The EFTu-like domain-containing protein from Actinomycetes, named for its likeness to a translation elongation factor, poses a problem of mixed chemistry. The site combines nonpolar side chains and charged ones, many of them arginines, across a few strands and loops, and a binder has to make up for the water it strips from that surface. Here the binder is a helical miniprotein of 92 residues. All the structures and binding effects that follow come from computation, not measurement.

The target sequence is: MGIFSRRPAARDAAGTDGPAGPFRFTVERVFAVPARGVVFTGTVTSGTVRVGQSAQLRLADGPRTVTVEAIDVRRRKRTGAAAGEEAGLYLAGFPAAEIPRVLGHGGAVQDDSALRGTEIVAEP

The starting binder is: GEKEEAKLEKLFVKSLKKLLRRIIAFEEENKEELDAMSDKARDEAVAEELKKVASGMSSKVRKRVLDFLGQIPSYLFENMYNAVKAVDEANQ

Predicted starting complex, target first:
Amino acid sequence: MGIFSRRPAARDAAGTDGPAGPFRFTVERVFAVPARGVVFTGTVTSGTVRVGQSAQLRLADGPRTVTVEAIDVRRRKRTGAAAGEEAGLYLAGFPAAEIPRVLGHGGAVQDDSALRGTEIVAEP
Amino acid sequence: GEKEEAKLEKLFVKSLKKLLRRIIAFEEENKEELDAMSDKARDEAVAEELKKVASGMSSKVRKRVLDFLGQIPSYLFENMYNAVKAVDEANQ
């Protein structure tokens, strides 16, 4: 039971029960949020990403299989996000320890510079 | 030093967890009341609850929380950021 508004999932469920389709998502920023996990923030550039969907995170050292566990759009949990929407994607398969850390204001901070511009794409 | 920075980082993580857990608990405890509100009124009620948590933080911890949340796109944690910022400004 995560944080969510009164936007019932039933409105999205009618559109999300079909086969998983292609999508592309461009990563703009990545954050490890304590107690919440790693969120990949960015924009859906084509198709529709859905909770539960398998995807590839296209890292510089090779693609990584991930699963979309949750989607935030405009401060609300959603079951999907369509092309043109800004979203935060919570992925299983990318641990917080893999985000580089550098020294910054007030101590060590995460450095997502190598992850910016990464694409997340639907598994074939 | 390094020990003091590690202590601050531990308190920051604990405080951020407390903020997140408090929203979940608050929304569960007050579900019917919050569900009857407009989105604006709901956001204001959540913000007031978050200010109570933020008031229990030291100034150093609040500033560390703001530094972290300020890096995150506003569409994810804007209410939390604004609540902590309001308390920090009131205590300067």

At the outset, the binder's first helix lays V13, L16 and K17 against target P34. Binder F68 and F77 meet target V33, binder I72 and P73 cover target F31, and binder Y75 pairs its backbone with that of target R75. Each step alters the template, meaning the best design so far, and is judged against it.

The first change, F68I in the binder's third helix, is predicted to bind more weakly. The phenylalanine rests against target V33, and with isoleucine in its place the binder cannot be positioned reliably. There are thus no new contacts to interpret, although a shorter, branched side chain plausibly fails to fill the space of the ring. F68 stays.

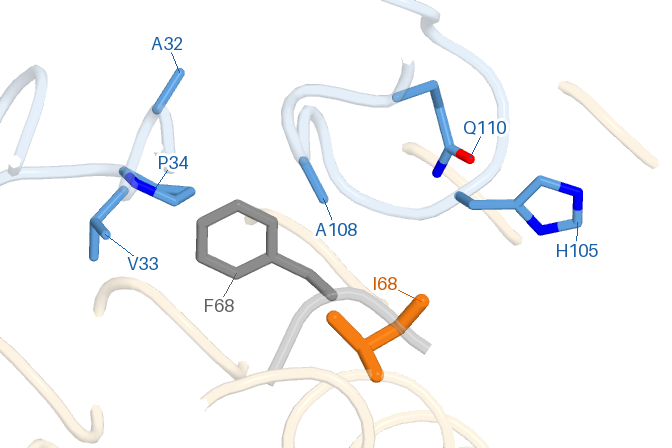
Binder change F68I, with the old side chain in gray, the new one in orange, and target residues including A32, V33 and P34 in blue. Here and below, any dashes link polar atoms that lie close in one sampled model; a bond that most other predictions lack is treated as absent in the text.

I24D, in the first helix, brings a predicted gain. The isoleucine has no consistent partner on the target, whereas the aspartate forms salt bridges with target R36 and K77. The binder also shifts, bringing its L20 against target R36 and its D39 into a salt bridge with target R76. A carboxylate within reach of these basic loop-region side chains probably helps to seat the helix. This design becomes the template.

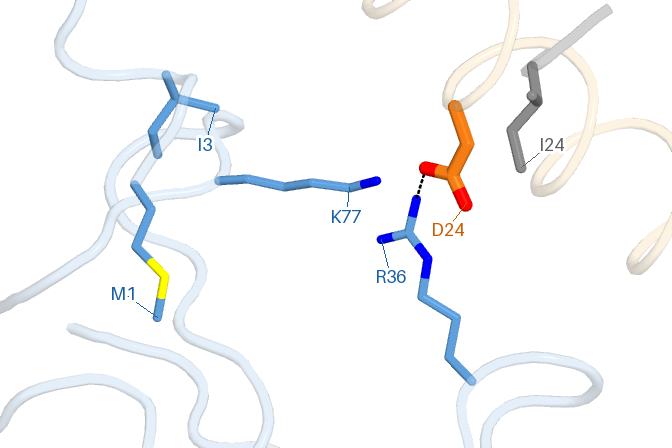
Binder change I24D, shown with target M1, I3, R36 and K77.

Making Y75M and E78G together in the fourth helix leaves predicted binding about the same. Methionine preserves the tyrosine's backbone pairing with target R75 and its contact with target E86 and A87, but lacks its hydrogen bond to the backbone of target G42. Glycine gives up the glutamate's salt bridge to target R75. The lost interactions seem dispensable here, though the changes could be offsetting each other. Neither is kept.

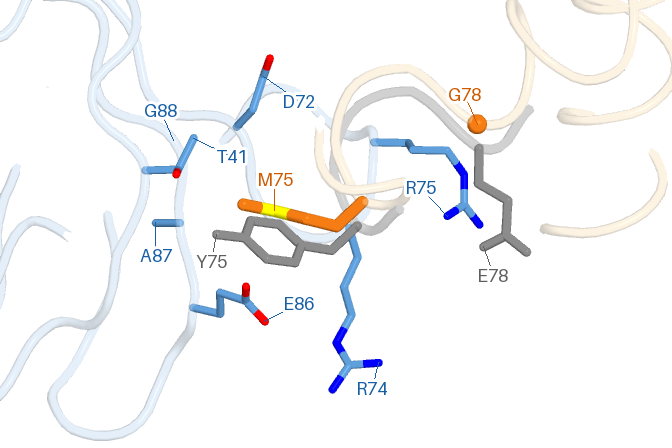
Binder changes Y75M and E78G, with target residues including R74, R75, E86 and A87.

For D39E, in the second helix, the predicted effect is neutral. Glutamate reaches one methylene further than aspartate and forms the same salt bridge with target R76. The binder moves, so that its D35 also pairs with target R76 and its L76 meets target T41, but these additions bring no clear advantage. The template retains D39.

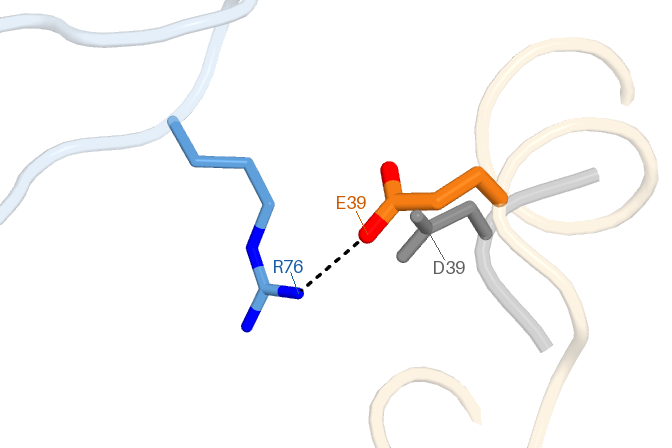
Binder change D39E beside target R76.

L76F, in the fourth helix, is computed to be unfavorable. In this template the leucine lies against target D72, and the larger ring extends that contact to target T41, A87 and G88. The binder repositions, with its P73 reaching target R29, while its D24 loses the salt bridge to target K77. One reading is that making room for the ring costs more elsewhere than it returns locally. Leucine stays.

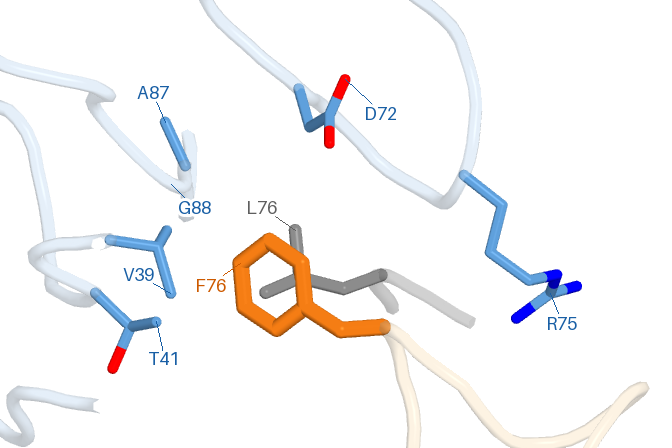
Binder change L76F, with target residues including T41, D72, A87 and G88.

The next step combines R42M in the second helix with N79R in the fourth, and the result is a predicted loss. Binder R42 lies against target R76 despite their like charges, and methionine removes that repulsion along with most of the contact. At binder position 79, arginine presses against target R75, which the asparagine only grazes. The binder shifts, and its D24 again parts from target K77. The cost cannot be assigned to either change alone, and both are dropped.

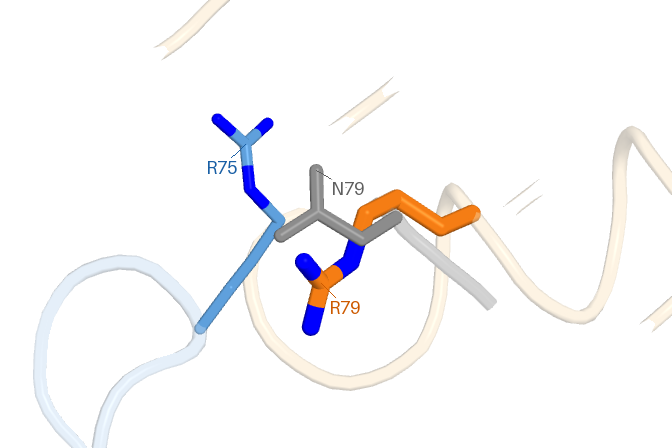
Binder change N79R beside target R75.

With K17A, in the first helix, predicted binding is essentially unchanged. The lysine lies along target P34 and A35, while alanine keeps only a glancing contact with A35. That packing apparently contributes little, perhaps because neighboring binder residues already cover this loop. The template is left as it is.

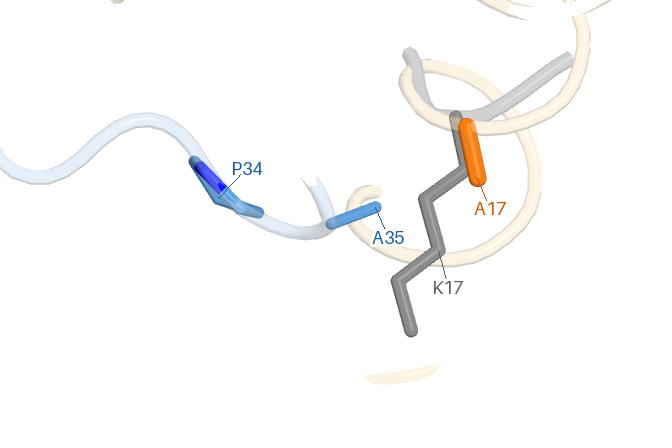
Binder change K17A, shown with target P34 and A35.

K31G, further along the same helix, is computed to be neither favorable nor unfavorable. The lysine has no persistent target contact in this template, and glycine merely brushes target R7 as the binder shifts. The position seems peripheral to the interface, and K31 remains.

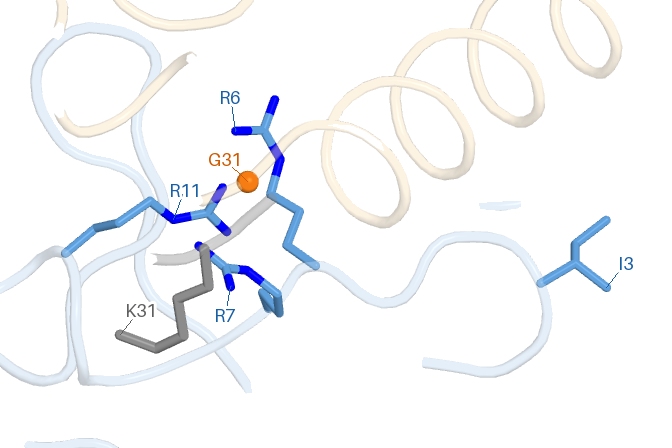
Binder change K31G, shown with target I3, R6, R7 and R11.

When Q71F in the third helix is paired with Y75R in the fourth, the predicted effect is negative. The glutamine only skims target R29 and F31, and the phenylalanine instead finds target H105. The new arginine forms a salt bridge with target E86, but the tyrosine's packing is gone, as are its hydrogen bonds to the backbone of target G42 and R75. An ion pair may be a poor exchange for that close fit, though Q71F could share the blame. Neither change is carried forward.

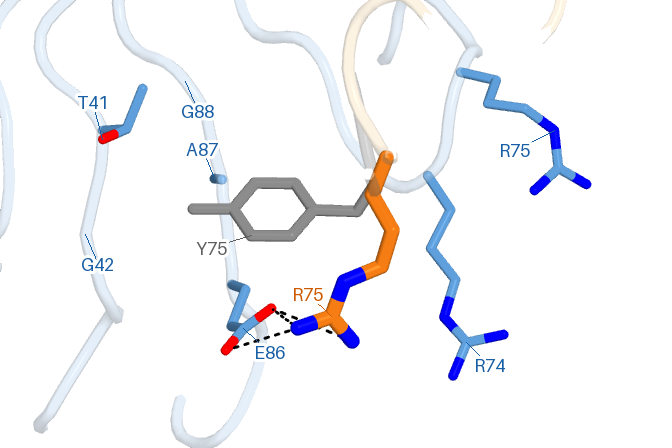
Binder change Y75R, with target residues including G42, R75, E86 and A87.

The variant carrying L20K in the first helix is predicted to bind more weakly. Lysine still lies against target R36, as leucine does, but it places a positive charge near target K77. Binder D24 loses its salt bridges to target R36 and K77, and new packing by binder F68 and F77 does not make up the difference. The added charge probably upsets the pairing between the aspartate and this basic patch. L20 stays.

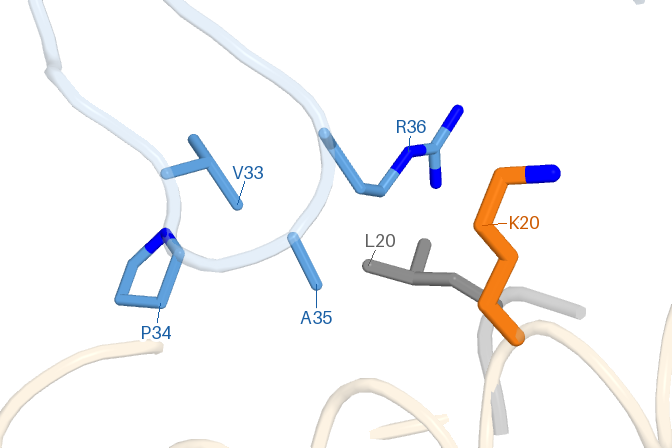
Binder change L20K, shown with target V33, P34, A35 and R36.

F68T and Y75K together, in the third and fourth helices, give a large predicted loss. They remove the ring that covers target V33 and the ring that rests on target E86 and A87, substituting a small polar side chain and a flexible charged one. No dependable arrangement of the complex emerges, so new contacts cannot explain the result or divide it between the changes. The template stands.

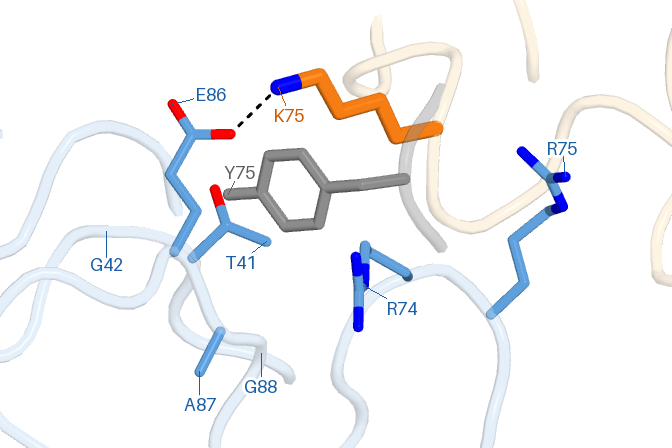
Binder change Y75K, with target residues including T41, G42, E86 and A87.

Y75S on its own is computed to be unfavorable. The binder shifts, and serine retains only a faint contact with target R75, losing the tyrosine's packing and hydrogen bonds. Even the backbone pairing disappears, although serine has the same main-chain atoms. Since methionine preserves that pairing and arginine does not, a bulky, uncharged side chain may be what holds the backbone in register. Y75 is retained.

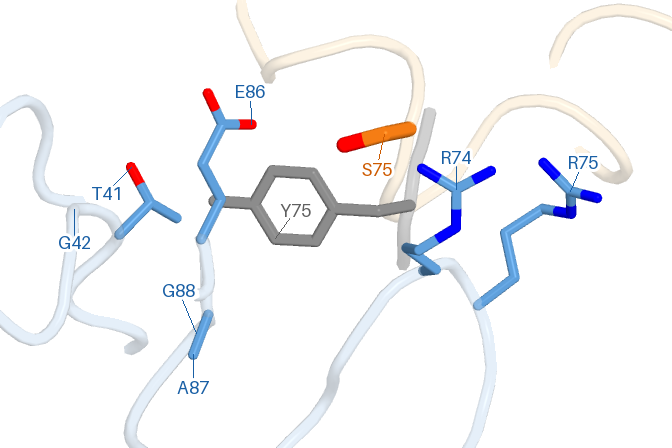
Binder change Y75S, with target residues including G42, R74, R75 and E86.

I23K, in the first helix, is predicted to bind much more tightly. The isoleucine hardly reaches target R36, whereas lysine donates a hydrogen bond to the backbone of target R75. More of the binder engages the same loop: D35 forms a salt bridge with target R76, D43 settles against target R75, and S74 makes a backbone hydrogen bond to that arginine. A lysine beside so basic a loop might seem ill suited, but its length lets the amino group reach a backbone carbonyl, which may help organize the surrounding contacts. This design is the new template.

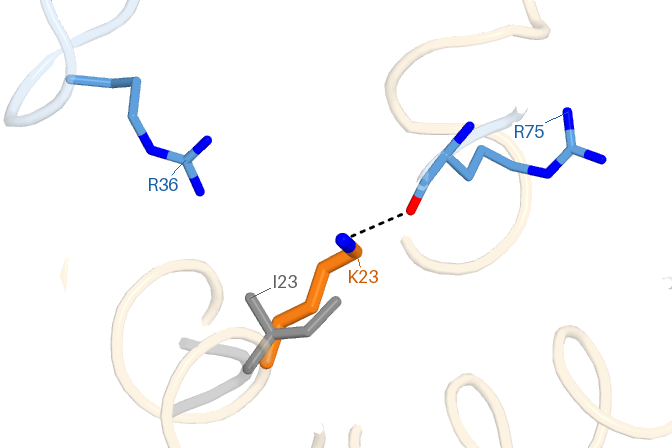
Binder change I23K, shown with target R36 and R75.

For L76A, in the fourth helix, the predicted effect is strongly negative. The leucine now sits against target V39 and D72, and alanine reaches neither, only grazing target R75. Binder K23, D35 and S74 lose their newly acquired bonds to the target loop. Binder Y75 gains a hydrogen bond to the backbone of target A87 and binder E78 a salt bridge to target R75, without rescuing the design. Given the predicted loss with phenylalanine too, the position appears to need a nonpolar side chain of intermediate size. L76 stays.

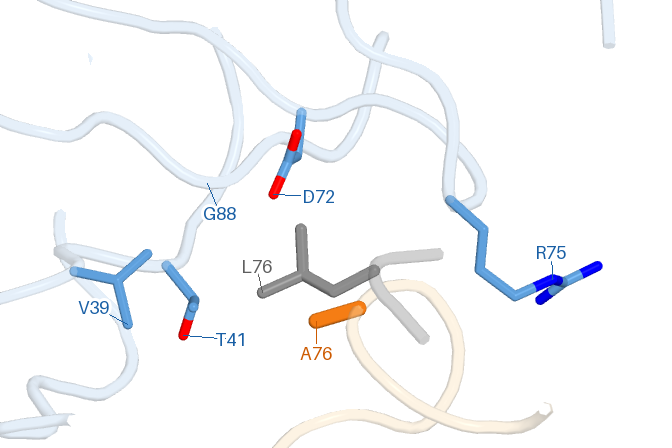
Binder change L76A, with target residues including V39, T41, D72 and R75.

R21D in the first helix, combined with D39E in the second, yields a predicted gain. The arginine has no lasting target contact, while the aspartate forms a salt bridge with target R36. Binder position 39 keeps its pairing with target R74 and trades target R76 for R75, and binder F12 comes to rest on target P34. Because D39E alone is neutral in an earlier template, the charge reversal at 21 is the likelier source of the gain, but it is never tested separately. Both changes enter the template.

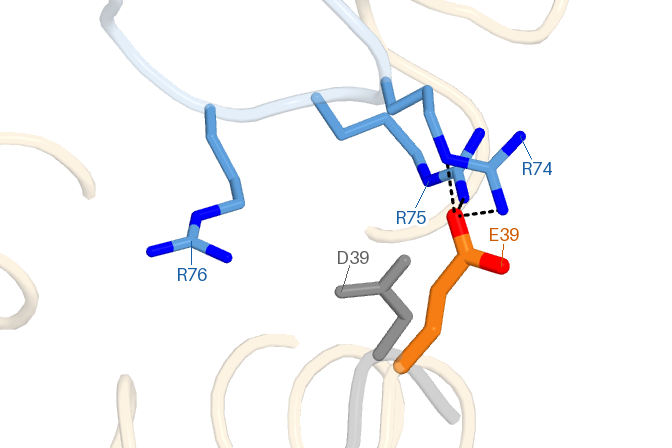
Binder change D39E, shown with target R74, R75 and R76.

Pairing L20E in the first helix with F68L in the third produces a predicted loss. Glutamate keeps the leucine's contact with target R36 and adds a salt bridge, but binder D21 and D24 lose theirs to that arginine, which suggests that the acids compete for it. Meanwhile, leucine at 68 only skims target A32 and P34, where phenylalanine lies firmly against V33 and P34. Either change could be responsible, and neither is kept.

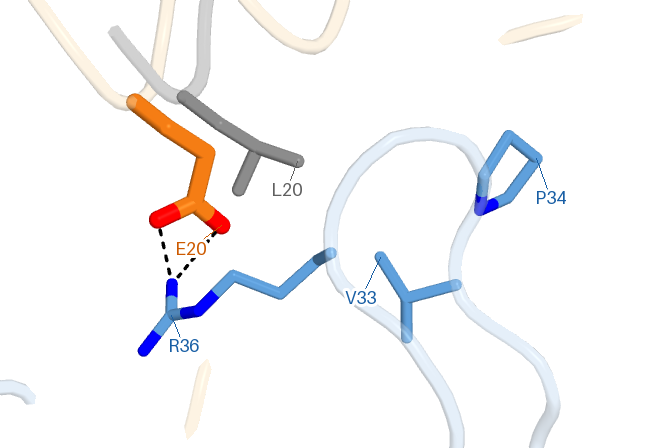
Binder change L20E, shown with target V33, P34 and R36.

The best design overall carries R21D, I23K, I24D and D39E, and is predicted to bind much more tightly than the starting binder, with a confidently modelled interface. Its sequence is: GEKEEAKLEKLFVKSLKKLLDRKDAFEEENKEELDAMSEKARDEAVAEELKKVASGMSSKVRKRVLDFLGQIPSYLFENMYNAVKAVDEANQ

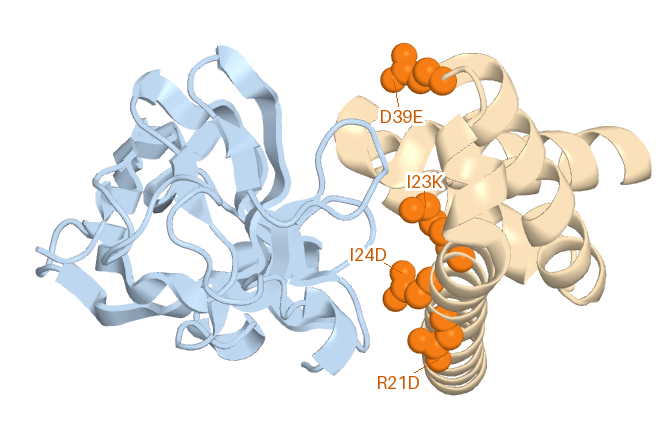
The whole final complex, with the target in pale blue, the binder in pale orange, and the side chains that differ from the start as orange spheres.

Against this target, the predictions favor a binder that covers the nonpolar surface and meets the neighboring basic residues with well-placed acids. Binder D21 and D24 engage target R36, with D24 also reaching K77, while binder D35, E39 and D43 face the target's R74 to R76 stretch. Lysine is favored at binder position 23, where it can bond to that loop's backbone. Binder position 20 is best left as leucine, since lysine there is unfavorable and glutamate appears to compete with the nearby acids.

For packing, the favored design sets F12, V13 and L16 on target P34, I72 and P73 on target F31, and F68 and F77 on target V33. The predictions support an aromatic ring at binder position 68, a bulky uncharged residue such as tyrosine at 75, and leucine at 76, while positions 17 and 31 look tolerant. They argue against smaller side chains at 68, small or basic ones at 75, and marked changes of size at 76, and they give reason to distrust a new local contact that comes at the expense of the salt bridges made by binder D24.